# Reading a nanobody interface on a HEPN domain protein

The nanobody covers a mostly helical surface of a HEPN domain-containing protein from a Candidatus Woesearchaeota archaeon. Lysines and leucines line this patch, with an aspartate on a neighbouring loop.

Target sequence: MKEEVRRWMKQAQEDYETAKFNFDGKKYKSAAFWCQQSAEKAFKALLIKKTNEFPRIHDLTKLAKLNGSPLRILELCAKVNPAYTASRYPDSPKKYTKKECGQIIKYCEEVLKWVKKKLNS

Starting nanobody (VHH): QVKLEESGGGLVQAGGSLRLSCAASGSDFSNFWTGWFRQAPGKEREFVADILNDDRITYYADSVKGRFTIYRDNYKNTVYLQMNSLKPEDTAVYYCNADDSARGTFYWGQGTQVTVSS

All structures and outcomes here come from computation, not from experiment. Numbering is sequential along each chain and follows no antibody scheme.

At the start, the binder's CDR2 faces the target's K62, K65 and L66, while its CDR3 reaches the target's D59, T61, K65 and L74. The framework also takes part, through F37, F47, D62 and W108. Each mutant is built on the running best, initially the starting design, and every swap is in the binder.

## 1. W33->D and L52->S

W33 in CDR1 hydrogen-bonds to the target's D59 and packs against its K62. L52 in CDR2 has no steady contact. Here's what the pair does to this binder: it raises predicted affinity, and the mutant becomes the running best.

D33 forms a salt bridge with K62, despite lying near the like-charged D59, and S52 grazes K62. Elsewhere, the binder's R45 picks up the target's L71, and its S101 loses a hydrogen bond to D59. The salt bridge plausibly helps, but neither swap is isolated.

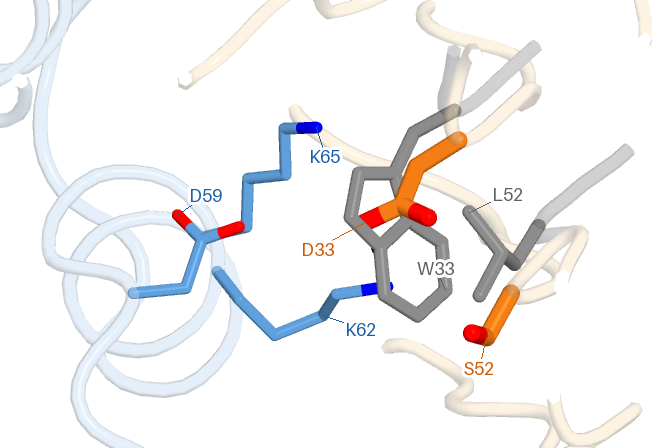
W33->D and L52->S beside the target's D59, K62 and K65, with old side chains gray, new ones orange and target residues blue. In every panel, a dashed line is a polar contact in that particular model; the text counts only contacts that most of the models share.

## 2. R103->E

R103 in CDR3 only brushes the target's P82. For this binder, R103->E is predicted to be about binding-neutral, so the running best stands. E103 finds no steady partner, which probably explains why reversing the charge matters so little.

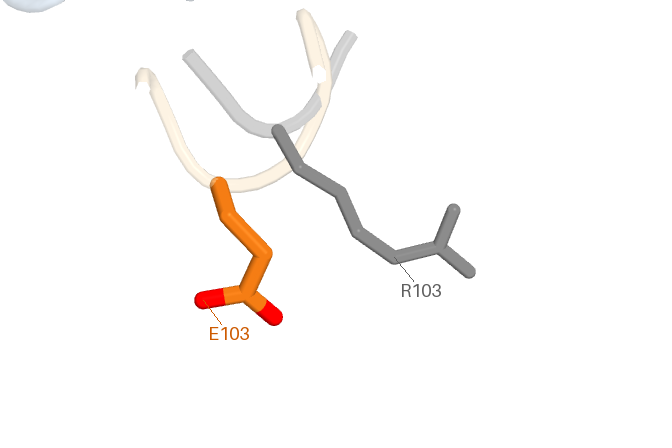
R103->E, with no target residue close enough to draw.

## 3. S52->K, D99->F and S101->D

S52 grazes the target's K62. In CDR3, D99 salt-bridges the target's K65 and hydrogen-bonds to T61 while lying near D59, and S101 brushes D59, N81 and P82. Here the swaps sharply lower predicted binding and are dropped.

F99 packs on the target's T61 and A78, D101 hydrogen-bonds to N81, and K52 grazes D59. Losing a salt bridge while adding a lysine near a lysine-rich surface may be costly, though the blame cannot be divided.

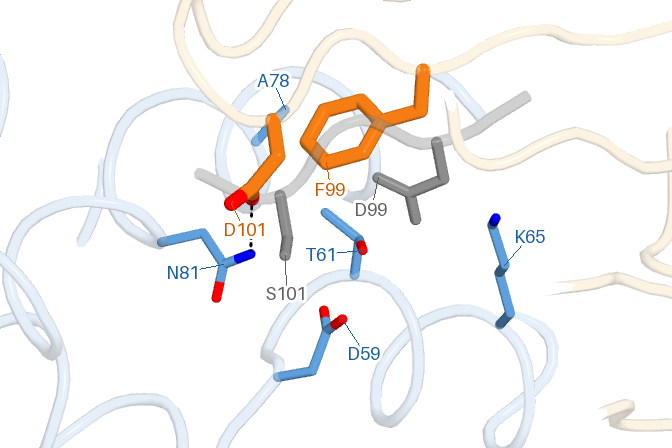
D99->F and S101->D with the target's D59, T61, K65, A78 and N81.

## 4. D99->N

This swap neutralizes the aspartate that pairs with the target's K65 and bonds to T61. It likely makes the binder looser than the running best, by prediction, and is not kept. N99 retains the hydrogen bond, but apparently offers too little in exchange for the salt bridge.

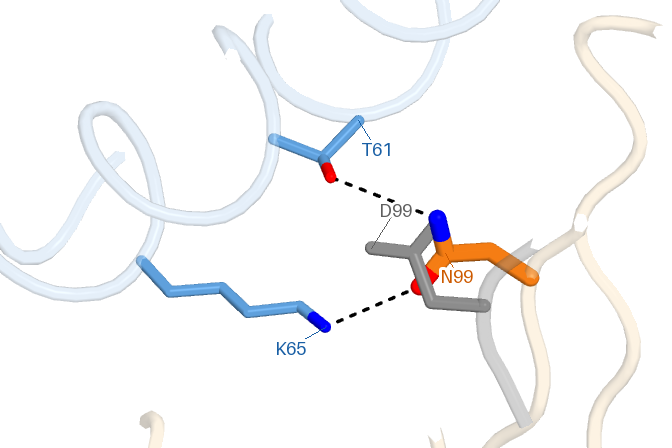
D99->N with the target's T61 and K65.

## 5. Y59->E, G104->Y and F106->M

The binder's Y59 in CDR2 packs on the target's K62 and L66. In CDR3, G104 skims the target's A78, K79 and P82, and F106 rests on T61, L74 and A78. Together the swaps lower predicted affinity steeply, and are discarded.

No confident bound arrangement emerges, so new contacts cannot be read. Removing aromatic packing and enlarging a glycine could each contribute.

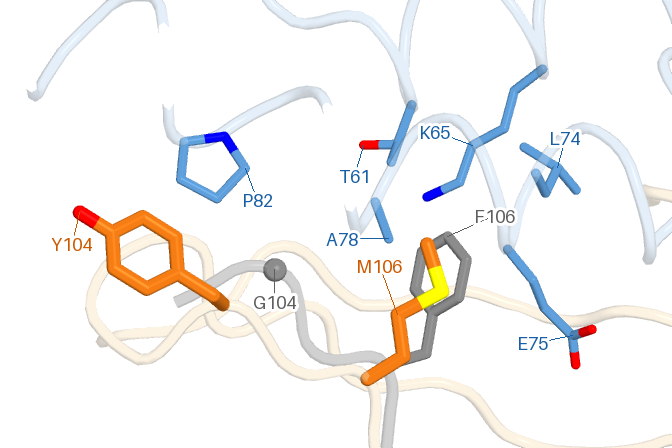
F106->M and G104->Y with the target's T61, K65, L74, E75, A78 and P82.

## 6. D33->S and D99->L

D33 pairs with the target's K62 and D99 with its K65, both near its D59. D99 also bonds to T61. For this binder, the combination hinders predicted binding and is set aside.

S33 merely grazes K65, and L99 packs on T61. The binder's D50 also loses its salt bridge to K62, and F106 slips off T61. Stripping so much negative charge from around the lysines is a likely cause.

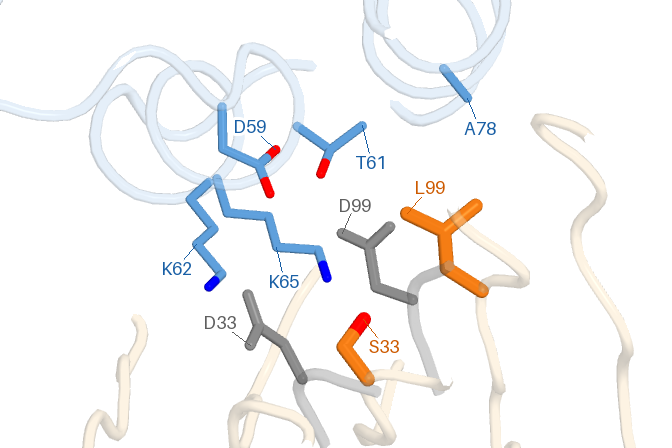
D99->L and D33->S with the target's D59, T61, K62, K65 and A78.

## 7. Y59->R

The binder's Y59 lies against the target's K62 and L66. Here Y59->R lowers predicted binding greatly, and the tyrosine stays. The model cannot place this mutant reliably. Arginine presumably suits the site poorly because it replaces a flat ring with positive charge beside a lysine.

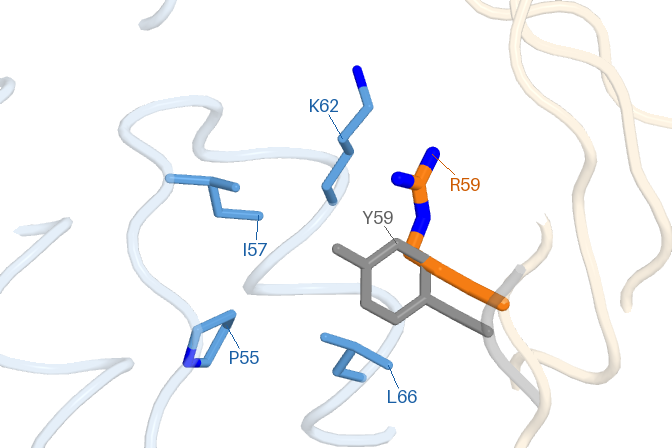
Y59->R with the target's P55, I57, K62 and L66.

## 8. F32->Y, D99->L and S101->Q

F32 in CDR1 has no steady contact. D99 engages the target's T61 and K65 near D59, and S101 brushes the target's D59, N81 and P82. The swaps likely make a tighter binder, by prediction, and this mutant becomes the running best.

Q101 hydrogen-bonds to D59 and N81, L99 packs on T61 as F106 leaves it, and Y32 stays out of contact. Glutamine's reach and the removal of an acid near D59 may outweigh the lost salt bridge. D99->L also appears in mutant 6, so its worth seems to depend on its company.

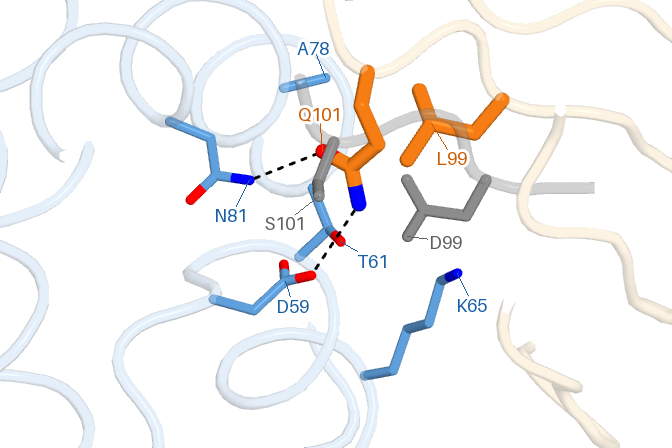
S101->Q and D99->L with the target's D59, T61, K65, A78 and N81.

## 9. Y59->E and L99->S

The binder's Y59 now packs on the target's I57 as well as K62 and L66, and L99 sits on T61. The pair cuts predicted affinity heavily and is dropped. The binding geometry is too uncertain to interpret. Both swaps remove packing surface, and an acid near K62 seemingly cannot compensate.

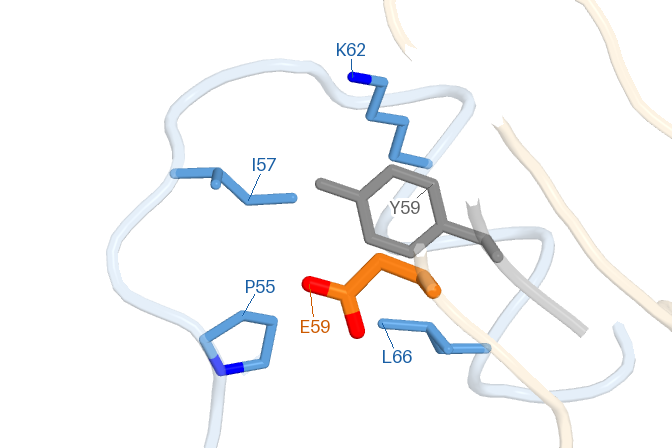
Y59->E with the target's P55, I57, K62 and L66.

## 10. D33->R

D33 salt-bridges the target's K62, close to its D59. For this binder, D33->R strongly hinders predicted binding and is not kept.

R33 packs on K62 but brings positive charge near both K62 and K65. The binder's D50 loses its hold on K62, and Q101 its bond to N81. The lysines, more than D59, appear to set the preferred charge here.

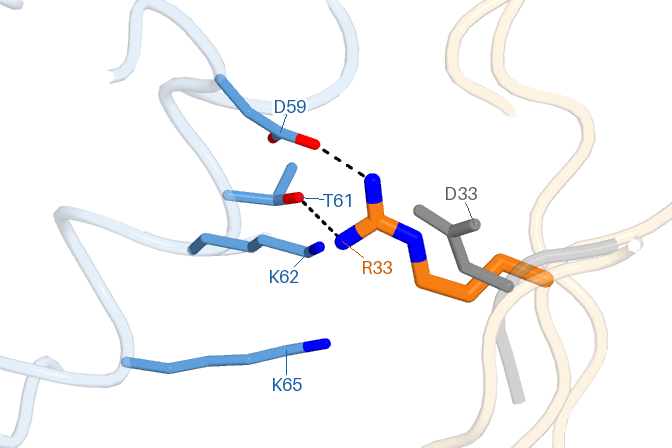
D33->R with the target's D59, T61, K62 and K65.

## 11. Y59->R

This swap returns on the newer running best, where the tyrosine covers the target's I57, K62 and L66. Here it lowers predicted binding and is set aside.

R59 packs only on K62, like charge against like, and the binder's D50 loses its packing and salt bridge there. This supports the idea that repulsion and lost nonpolar contact both count.

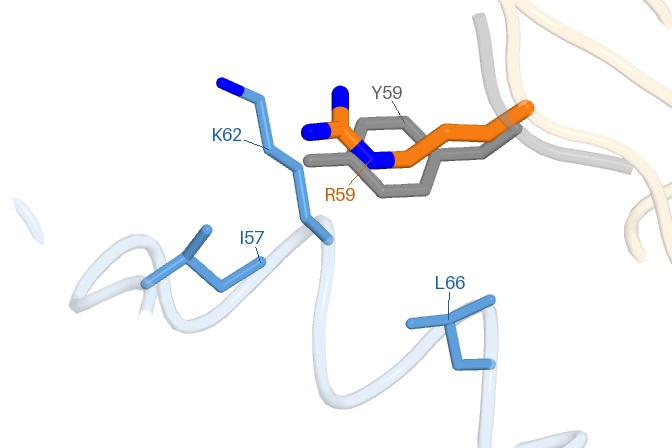
Y59->R with the target's I57, K62 and L66.

## 12. L99->A

L99 packs against the target's T61. L99->A is predicted to make the binder far looser than the running best, so leucine stays.

A99 has no steady contact. The binder's F106 regains T61, but D50 stops packing on K62 and G104 loses a backbone hydrogen bond to the target's K79. Leucine probably fills space that helps seat CDR3.

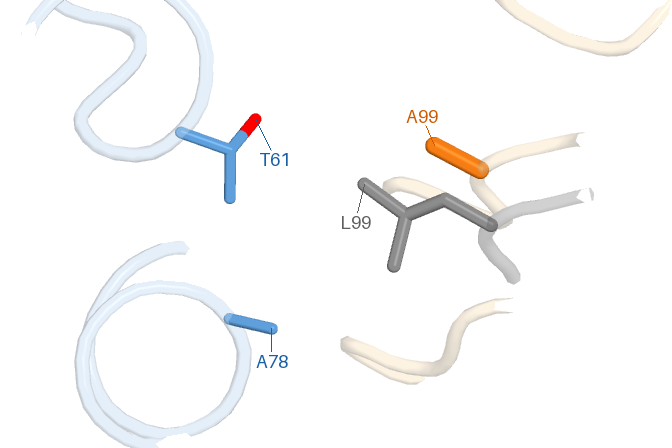
L99->A with the target's T61 and A78.

## 13. R103->Q

R103 now hydrogen-bonds to the target's K79 through its backbone. The swap leaves predicted affinity about unchanged and is not carried forward. Q103 makes the same bond, as expected of a contact that needs no particular side chain.

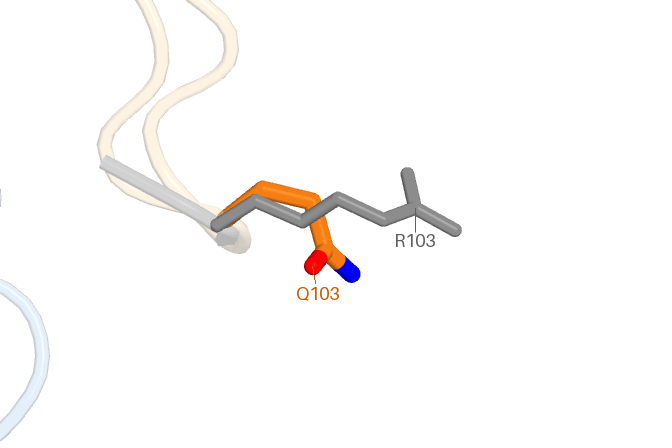
R103->Q, with no target residue near enough to show.

## 14. D50->W

D50 in CDR2 packs against and salt-bridges the target's K62 and K65. For this binder, D50->W badly hinders predicted binding and is discarded. No trustworthy complex results. Tryptophan removes the charge pairing and may also be too bulky for the site.

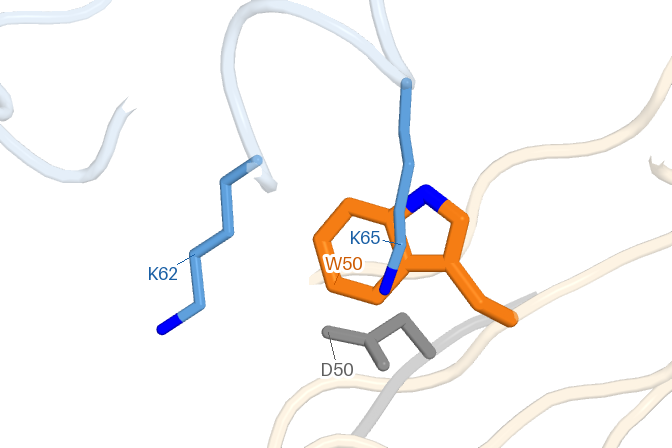
D50->W with the target's K62 and K65.

## 15. D50->G, L99->F and T105->S

D50 holds the target's K62 and K65, L99 rests on T61, and T105 in CDR3 grazes K79. Here the swaps lower predicted binding by a large margin and are dropped.

The placement is again unreliable. With both tryptophan and glycine faring poorly at position 50, the missing carboxylate is a reasonable suspect, although the other swaps may contribute.

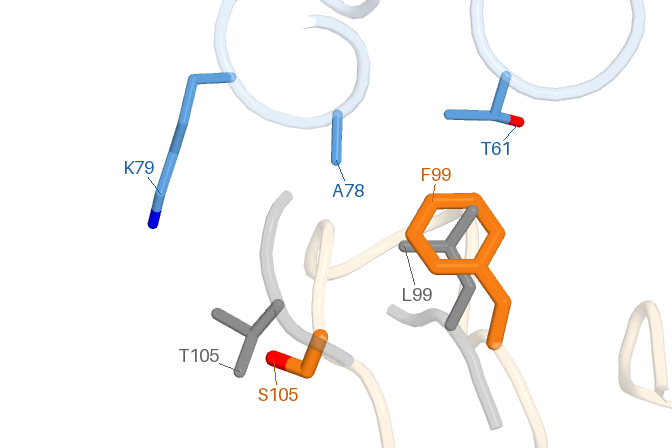
L99->F and T105->S with the target's T61, A78 and K79.

## 16. D54->S

D54 in CDR2 makes no steady contact with the target. D54->S is predicted to make a tighter binder, and the mutant becomes the running best. S54 makes no steady contact either, so the contacts do not explain the gain.

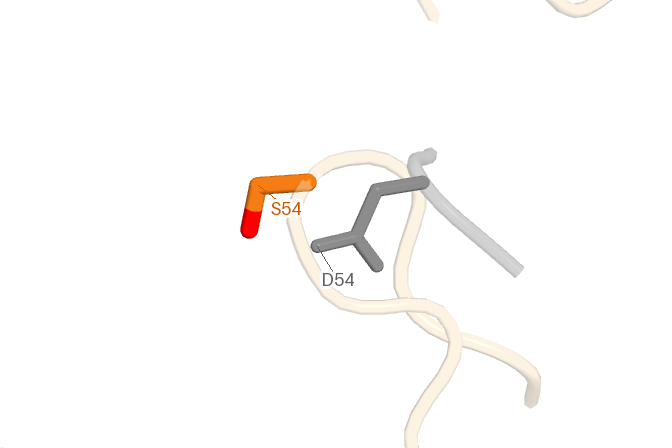
D54->S, with no target residue within drawing range.

## 17. A102->S

A102 in CDR3 lightly touches the target's P82. The swap keeps predicted affinity about the same, and the running best stands. S102 brushes P82 in the same way, and its hydroxyl apparently finds no partner.

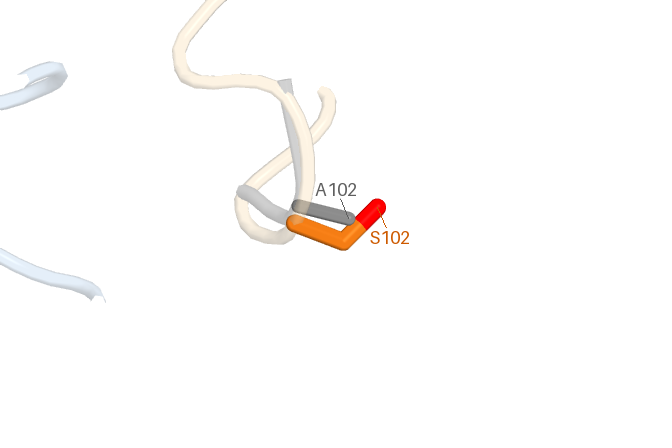
A102->S, with no target residue close enough to draw.

## 18. D33->S, S52->K and R103->P

D33 pairs with the target's K62 near D59, S52 grazes K62, and R103's backbone bonds to K79. For this binder, the swaps severely hinder predicted binding and are not kept.

S33 offers K62 a hydrogen bond in place of a salt bridge, K52 has no steady contact, and P103 keeps the backbone bond. The binder's D50 stops packing on K65, and Q101 lets go of N81. As in mutant 3, a more positive binder may suit these lysines poorly.

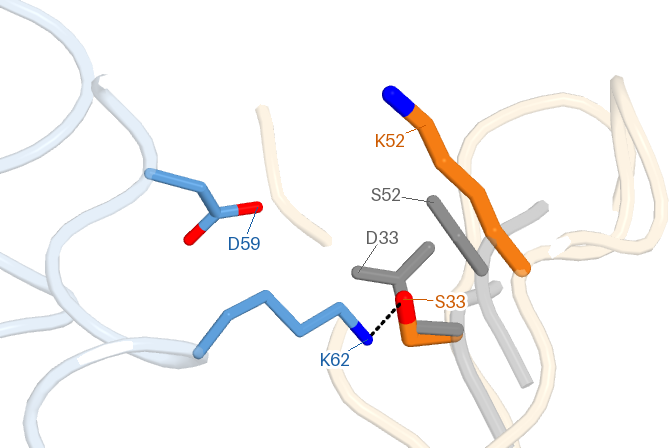
D33->S and S52->K with the target's D59 and K62.

## 19. L99->Y, G104->S and F106->Y

L99 packs on the target's T61, G104's backbone bonds to K79, and F106 covers L74, E75 and A78. Here the swaps lower predicted binding and are set aside.

Y99 packs on T61 and A78. S104 and Y106 hydrogen-bond to the target's backbone at A78 and L74, respectively, and pack nearby. However, the binder's backbone bonds to K79 disappear, along with Q101's bond to N81 and D50's packing on K65. The larger side chains may shift CDR3 at a net cost.

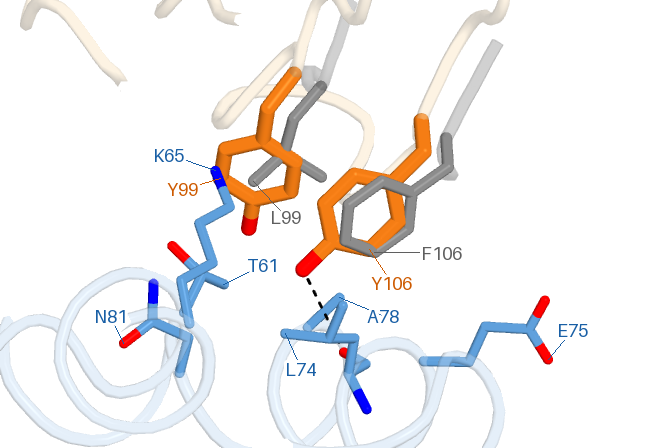
F106->Y and L99->Y with the target's T61, K65, L74, E75, A78 and N81.

## The best design

Mutant 16 is the overall best, carrying F32->Y, W33->D, L52->S, D54->S, D99->L and S101->Q. Its predicted binding is far better than the starting design's, and its interface is modelled with confidence.

Final sequence: QVKLEESGGGLVQAGGSLRLSCAASGSDFSNYDTGWFRQAPGKEREFVADISNSDRITYYADSVKGRFTIYRDNYKNTVYLQMNSLKPEDTAVYYCNALDQARGTFYWGQGTQVTVSS

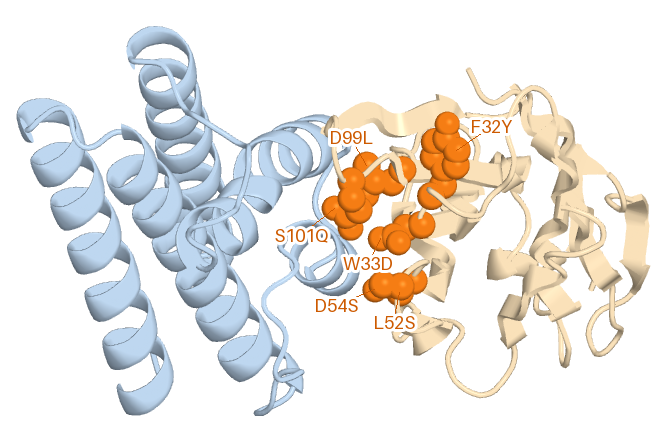
The final complex, with the target pale blue, the binder pale orange and side chains that differ from the start as orange spheres.

## What this target wants

The predictions favor acids at binder positions 33 and 50, facing the target's K62 and K65, and tyrosine at 59 to cover its I57, K62 and L66. In CDR3, they favor leucine at 99 against the target's T61, together with glutamine at 101 reaching D59 and N81. The best design also keeps G104 at the target's K79 and F106 on L74, E75 and A78, though these are only varied in combination.

The binder's framework completes the interface. F37, R45, F47 and W108 pack across the target's K65, L71 and L74, and D62 pairs with its K50. No swap tests these positions.

Binder positions 102 and 103 tolerate the single swaps tried, and serine is favored over aspartate at 54 for reasons the contacts do not show. The predictions argue against positive charge near the target's K62 and K65, removing the acid at 50, putting a charged residue at 59, and shrinking the leucine at 99.